# A nanobody against an Acetobacteraceae phosphotransferase

The target is a phosphotransferase from Acetobacteraceae.

Target sequence: MLTRDDILRHIPHQGASCLLDAATRWDETSLEATTRLHNVPANPYRVADHLPPITGIEMAMQAAALHGALTAHETRQGWLTSVRDVLIHCDRLDNPAWDSLTIIVTRKHQAHSGMIYDFTLTAPSAGLLLGGTGTVMLPTDKPS

Starting nanobody, numbered sequentially rather than by an antibody scheme: EVQLLESGGGEVQPGGSLRLSCAASGFTVSTYYMSWYRQAPGKQREWVSTISINGTEVYAESVKGRFTISRDNAKNTLYLQMSSLRAEDTAVYYCAKGDSKRGTIVIQPKLYWGQGTLVTVKP

Computed backbone of the complex, before any changes:
């Protein structure tokens, strides 16, 4: 189990920009993280007094970055280039009935130039709030 | 027309096992997010497990390590293998289909539900 302080040492997101509280399990292909930060009023991703569901994709990308750091020693800062197969089952992520949210990312493909991750965000009792597949590109050196 | 038919419920002793099935017609199971939910007497329906389009399995904390979701694409069927059953697992179990399929983006989809199958774990 990794604490928030452990996570902050492995990913570039710092302070309030880090949306993860803990990583509870991981292996070579997947990582499970949790957060209670969806209900924090000072969360910098809030818009018009609520946390939009698309913030769950950022939670997933931070979990994927953490997974890459832990399993592949990946230190390059990547960027999300596309998402596909996206399902959103909620109007907002901030909900007092959901004490914590669970993020699971699964690496489906890895190459020098990028990675593909399947991701889910779930809440207790309510189940799947967000799902999708993201392509993350990593910087490479090019002569031209 | 979408149809979901759950089966495999019954009575079992604590520590026992059951395998639930959800036969699907009118769509291809492997191209959608598929889930199991349950509703205990006097309680709200709660999520149990989901299998993603890409085969990623996610579980509620209360069933993690005891239940396994799977699918058989040739039979177009979703499964829930339940083991180490406890009295608190007594509920009507429902198969659910989401609206998001491969190659699409769906916001606030509707869930399609089966009729449910009763699982009773004797105290």
């Amino acid at each position: 189990m990794l604490t928030r302080d452990d996570i902050l040492r492995h990913i570039p997101h710092q302070g309030a920009s880090c949306l993860l509280d803990a990583a509870t399990r991981w292996d070579e292909t997947s990582l499970e993280a949790t957060t209670r930060l969806h209900n924090v009023p000072a969360n910098p991703y809030r818009v018009a007094d609520h946390l939009p569901p698309i913030t769950g994709i950022e939670m997933a990308m931070q979990a994927a970055a953490l997974h890459g750091a832990l399993t592949a020693h990946e230190t390059r800062q990547g960027w999300l280039t596309s998402v596909r197969d996206v399902l959103i089952h909620c109007d907002r992520l901030d909900n007092p009935a959901w004490d914590s949210l669970t993020i699971i990312v699964t690496r489906k493909h890895q190459a020098h130039s990028g990675m593909i991750y399947d991701f889910t965000l779930t809440a207790p009792s309510a189940g799947l709030l967000l799902g999708g597949t993201g392509t993350v590109m990593l910087p490479t050196d090019k002569p031209s | 027309e979408v149809q979901l038919l759950e089966s495999g419920g019954g009575e079992v002793q604590p520590g026992g096992s059951l395998r639930l099935s959800c036969a699907a017609s009118g769509f291809t199971v492997s191209t959608y997010y598929m889930s199991w939910y349950r509703q205990a007497p006097g309680k709200q329906r709660e999520w149990v497990s989901t299998i993603s389009i890409n085969g990623t399995e996610v579980y509620a904390e209360s069933v993690k390590g005891r239940f396994t979701i799977s699918r058989d694409n040739a039979k177009n069927t979703l499964y829930l293998q339940m083991s180490s059953l406890r009295a608190e697992d007594t509920a009507v179990y429902y198969c659910a289909k989401g609206d998001s399929k491969r190659g699409t983006i769906v916001i606030q989809p509707k869930l399609y539900w089966g009729q449910g199958t009763l699982v009773t774990v004797k105290p």

All structures and binding effects described here come from computation, and none has been measured.

## CDR3 along the target's D85–H89 stretch

The first candidate carries R102Q/T104I in the binder's CDR3. In the parent, the best design so far, R102 only grazes target D85, while T104 pairs its backbone with those of target D85 and V86. The predicted interaction between the target and this variant suffers. No reliable pose emerges, so neither substitution can be singled out, though the larger isoleucine may crowd the backbone pairing. The starting design remains the parent.

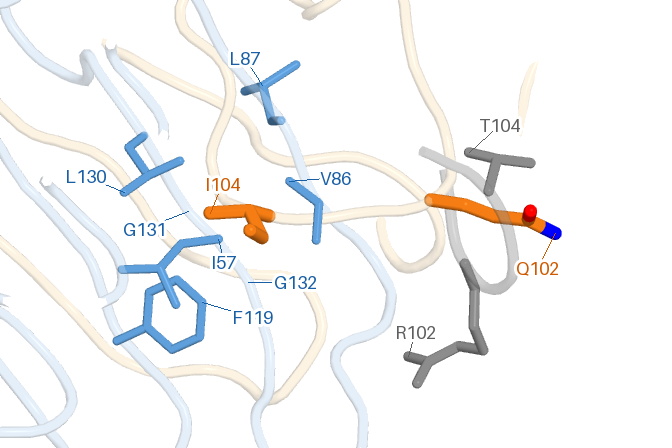
R102Q/T104I laid onto the parent's pose, with old side chains gray, new ones orange and target residues, including V86, L87 and F119, blue. Here and below, any dashes link polar atoms that lie close in one sampled model; the discussion ignores those that don't recur across predictions.

Next comes G103R, at a glycine whose backbone hydrogen-bonds to target D85. The predicted consequence is weakened binding, and the parent stays. The variant cannot be placed with confidence. Glycine allows backbone angles that other residues resist, and the loop may need that freedom to reach D85.

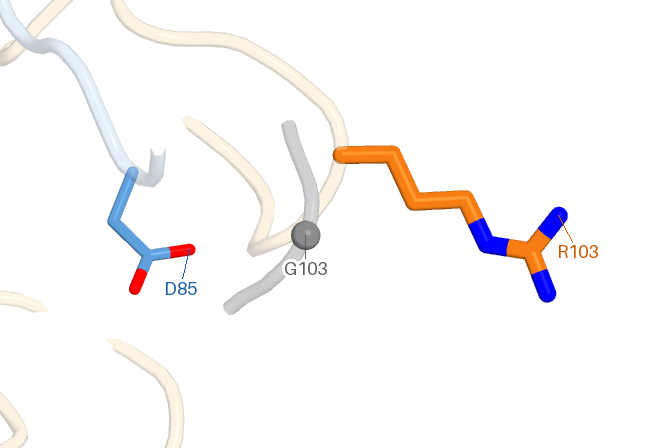
G103R laid onto the parent's pose, beside target D85.

The binder is then altered by Q108I, where the glutamine pairs its backbone with that of target I88. Its modelled grip is greatly loosened, and the candidate is dropped. There is no dependable pose to inspect. Isoleucine could in principle make the same backbone bond, so the parent's contacts do not explain a loss this large.

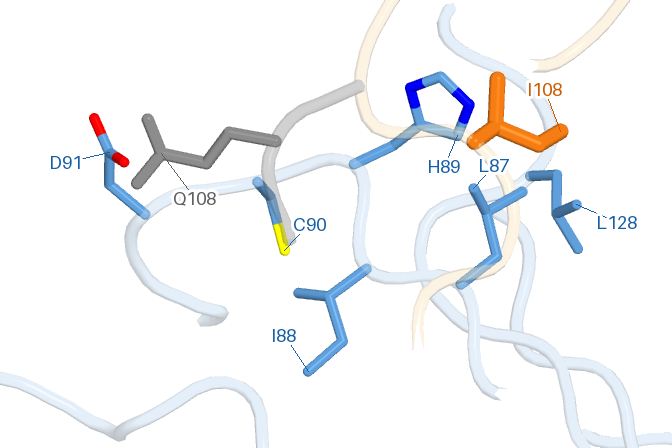
Q108I laid onto the parent's pose, near target I88, H89, C90 and D91.

K101P/P109A replaces a lysine that brushes target D85 and a proline that rests against target L87 and H89. When you put this pair into the binder, predicted affinity falls, so neither is kept. The binding geometry becomes uncertain. Adding one proline and removing another could reshape CDR3, but their effects cannot be separated.

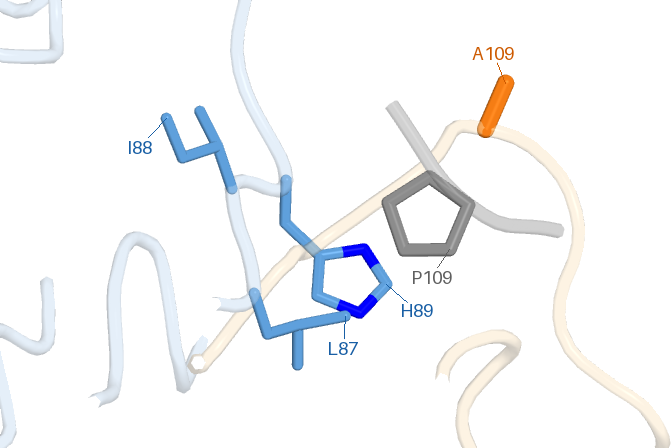
P109A laid onto the parent's pose, with target L87, I88 and H89.

## Across the three binding loops

E57T changes a CDR2 residue that has no lasting contact with the target. The computed interaction is essentially unaffected. T57 makes no lasting contact either, which probably explains why removing the charge matters so little. The parent keeps E57.

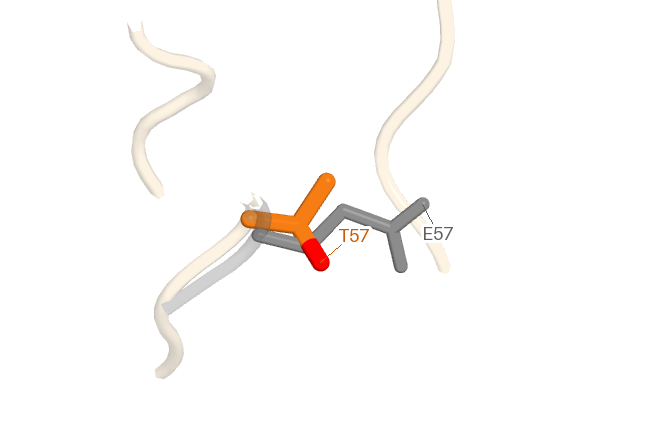
E57T, with no target residue close enough to draw.

In CDR1, Y33N replaces a tyrosine that lies against target L87, L128 and G131 and hydrogen-bonds to the backbone of target D85 and G132. The expected consequence is much weaker binding, and Y33 stays. No trustworthy pose is found. Asparagine can form hydrogen bonds, but it is probably too short to reach the same partners, and it has no ring to cover the leucines.

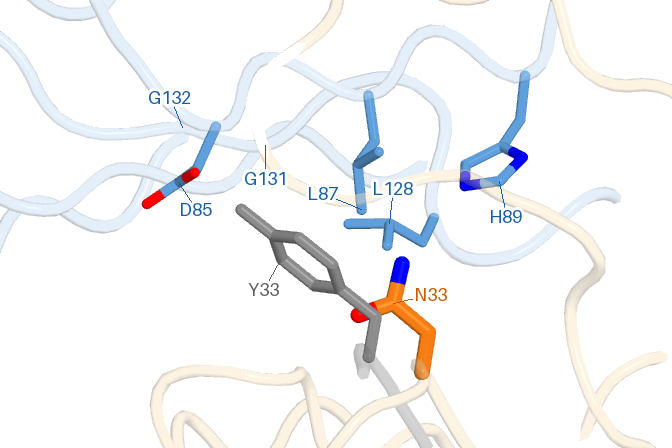
Y33N among target D85, L87, L128, G131 and G132.

Back in CDR3, T104S removes a methyl group from the threonine whose main chain pairs with target D85 and V86. The binder's predicted grip stays about as it was, and the parent is retained. S104 keeps the backbone bond to V86, though not the one to D85. The methyl group therefore seems dispensable.

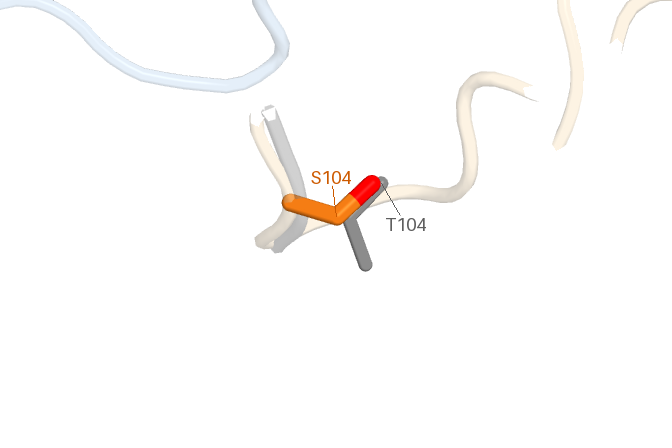
T104S, with no target residue near enough to be shown.

N54L/L111G alters two loops. In CDR2, N54 sits against target K108 and D118, bonding to K108 through its backbone and to target T133 through its side chain. In CDR3, L111 leans on target H89. With both substitutions in the binder, modelled affinity falls sharply, and the pair is discarded. The pose is unresolved. Leucine may fit poorly among the polar residues around position 54, glycine may leave H89 uncovered, or both.

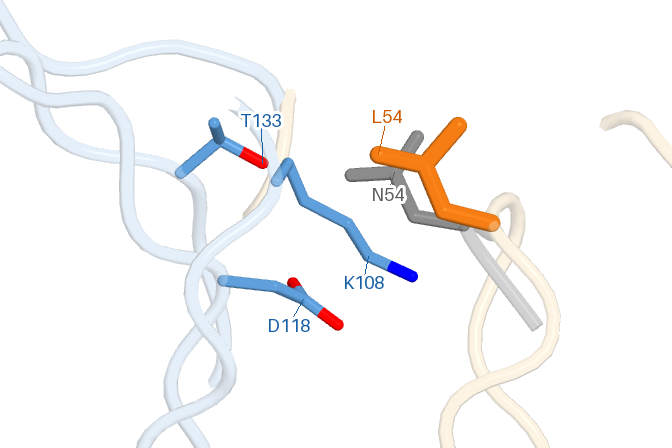
N54L laid onto the parent's pose, near target K108, D118 and T133.

## Around target H89 and D118

P109S changes only the proline that contacts target L87 and H89. The predicted interaction benefits, and this candidate becomes the parent. S109 still touches L87, and now hydrogen-bonds to the backbone of target I88 and to the H89 side chain, using both its own backbone and its hydroxyl. Binder I107 loses its packing against I88. Proline has no backbone NH to donate, so serine probably helps by extending the strand-like pairing between CDR3 and the target.

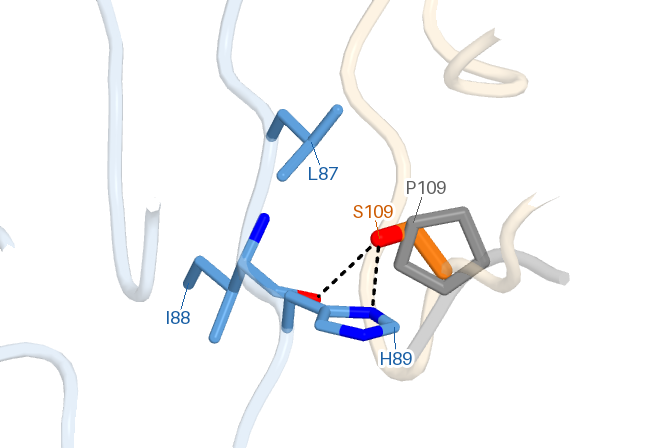
P109S beside target L87, I88 and H89.

N54G/V58A shrinks two CDR2 side chains. In this parent, N54 hydrogen-bonds to target D118 and T133 and, through its backbone, to target K108, while V58 rests on target I104 and T120. The predicted consequence is greatly strengthened binding, and both substitutions carry forward.

G54 retains the bond to K108, and A58 only skims target I104, T120 and T122. New packing appears nearby: binder W47 meets target S125, binder T50 meets target L128, and binder T56 meets target I104. Smaller side chains may let this whole face settle closer, though neither substitution can take the credit alone.

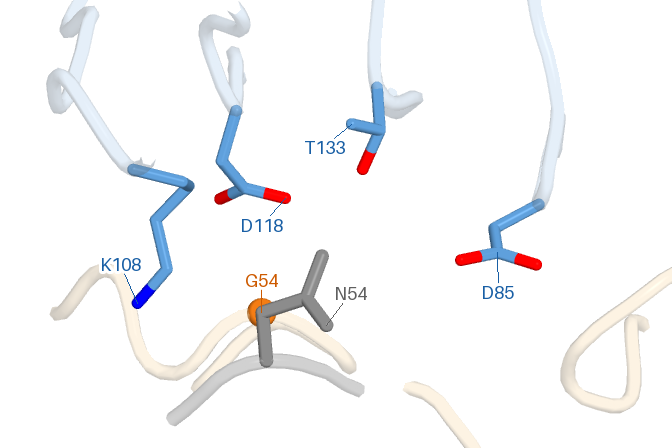
N54G with target D85, K108, D118 and T133.

The binder is next altered by the reversion S109P. The parent's serine touches target L87 and uses its backbone to bond with target I88 and H89. The computed grip is loosened a great deal, so serine stays. Proline lies against L87 and H89, and binder I107 regains its contact with I88, but the hydrogen bonds from position 109 are gone. Packing apparently cannot make up for the backbone pairing.

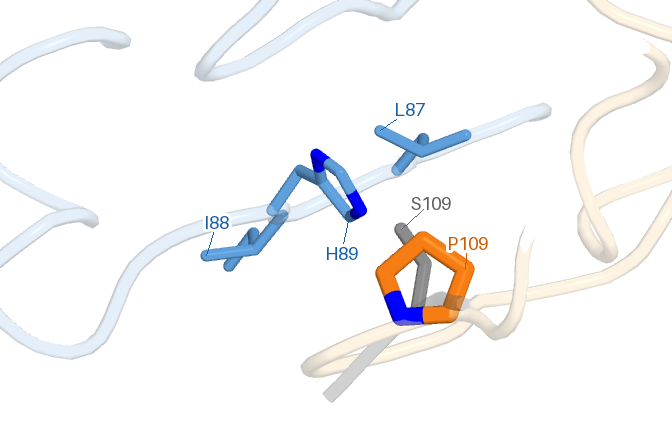
S109P next to target L87, I88 and H89.

## The target's L87 and L128 patch and its surroundings

Y33H puts a different ring in place of the tyrosine that covers target L87, L128 and G131 and bonds to the backbone of target D85 and G132. When you make this substitution, predicted affinity falls, and the parent stands. H33 keeps the packing and the D85 bond but loses the bond to G132. Elsewhere, binder G54 gains a hydrogen bond to target D118, and binder S109 gains one to target I88. Taken with Y33N, this suggests that a ring does part of the job, while tyrosine's size and hydroxyl do the rest.

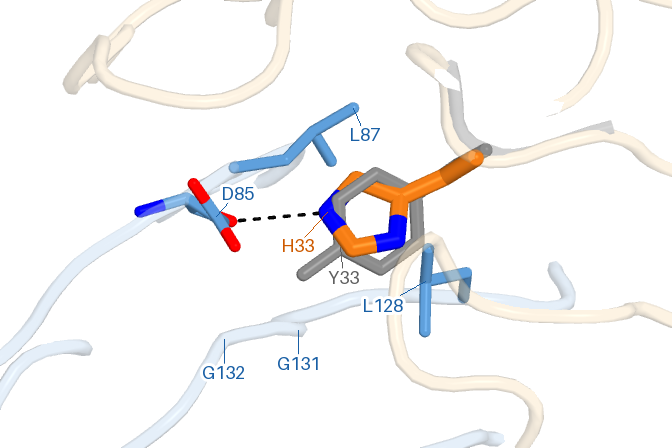
Y33H with target D85, L87, L128, G131 and G132.

S109G/K110E replaces the serine that engages target L87, I88 and H89, along with a lysine in slight contact with H89. The modelled interaction suffers badly, and neither substitution is kept. The pose shifts, and neither new residue holds a stable contact. Binder E46 also parts from target S125, and binder T50 from target L128. Glycine may leave the loop too flexible to stay paired despite having a backbone NH, and the charge reversal may also contribute.

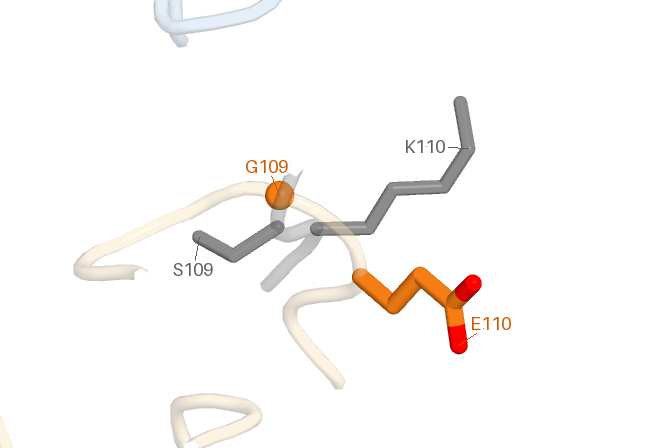
S109G/K110E, with the parent laid onto the new pose and no target residue close enough to draw.

G98Y/I107N changes two CDR3 residues that make only glancing contact, G98 with target L87 and I107 with target I88. The computed consequence is strengthened binding, and this candidate becomes the parent.

Y98 spreads across target L87, H89 and L128, N107 sits against I88, and the hydroxyl of binder S109 bonds to the I88 backbone. Binder E46 loses its contact with target S125, and binder S100 its bond to target V86. An aromatic ring covering a largely nonpolar patch is a plausible source of the gain, but the substitutions are not tested separately.

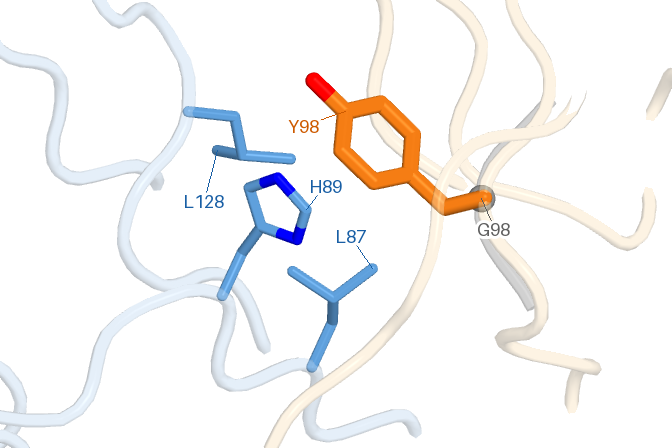
G98Y with target L87, H89 and L128.

T50V/G54A alters the binder at a threonine that touches target L128 and at the glycine whose backbone bonds to target K108. The expected grip is left much as it was, and the parent stays. V50 still meets L128, while A54 keeps the K108 bond and adds contact with target D118. Valine resembles threonine in shape and alanine adds only a methyl group, which may be why the pair is tolerated.

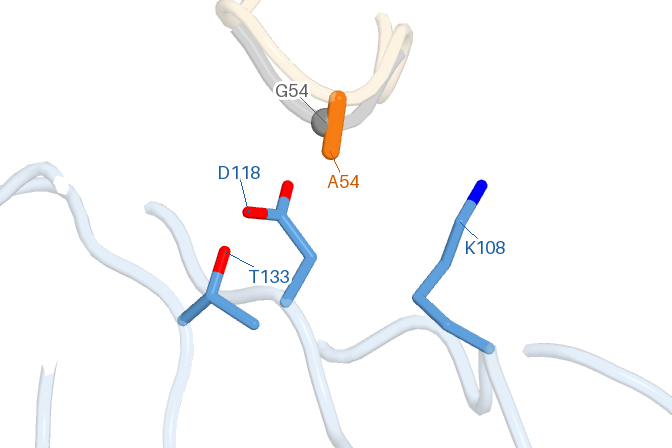
G54A near target K108, D118 and T133.

## The whole interface

The best design overall carries N54G/V58A/G98Y/I107N/P109S. It is predicted to bind far better than the starting nanobody, and its interface is modelled with confidence.

Its sequence: EVQLLESGGGEVQPGGSLRLSCAASGFTVSTYYMSWYRQAPGKQREWVSTISIGGTEAYAESVKGRFTISRDNAKNTLYLQMSSLRAEDTAVYYCAKYDSKRGTIVNQSKLYWGQGTLVTVKP

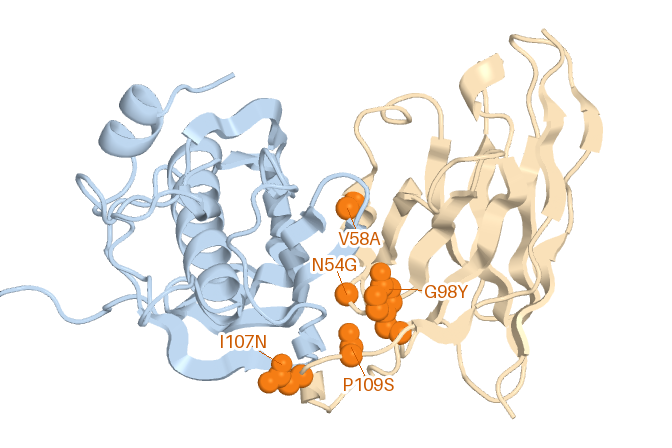
The final complex, with the target pale blue, the binder pale orange and side chains that differ from the start as orange spheres.

The predictions favor a CDR3 that runs alongside target V86 to I88, pairing through the backbones of binder positions 104, 106, 108 and 109. Serine is preferred to proline at 109, threonine or serine suits 104, and G103 and Q108 each fare better than the one replacement tried.

Over target L87 and L128, the predictions favor aromatic cover: tyrosine at binder position 33, where it also reaches the target backbone, and tyrosine at 98, tested together with N107. In CDR2 they favor small residues at 54 and 58 as a pair, with binder S52 and T56 hydrogen-bonding to target D118. The binder's framework adds contacts that no candidate probes, with Y37 and W47 around target A126 and a salt bridge from K64 to target E32.

By the same predictions, the things to avoid are proline at binder position 109, a shorter side chain at 33, arginine at 103 and isoleucine at 108. Bulky nonpolar residues at 54 or 104 and glycine at 109 or 111 are also suspect, although each is seen only alongside another substitution.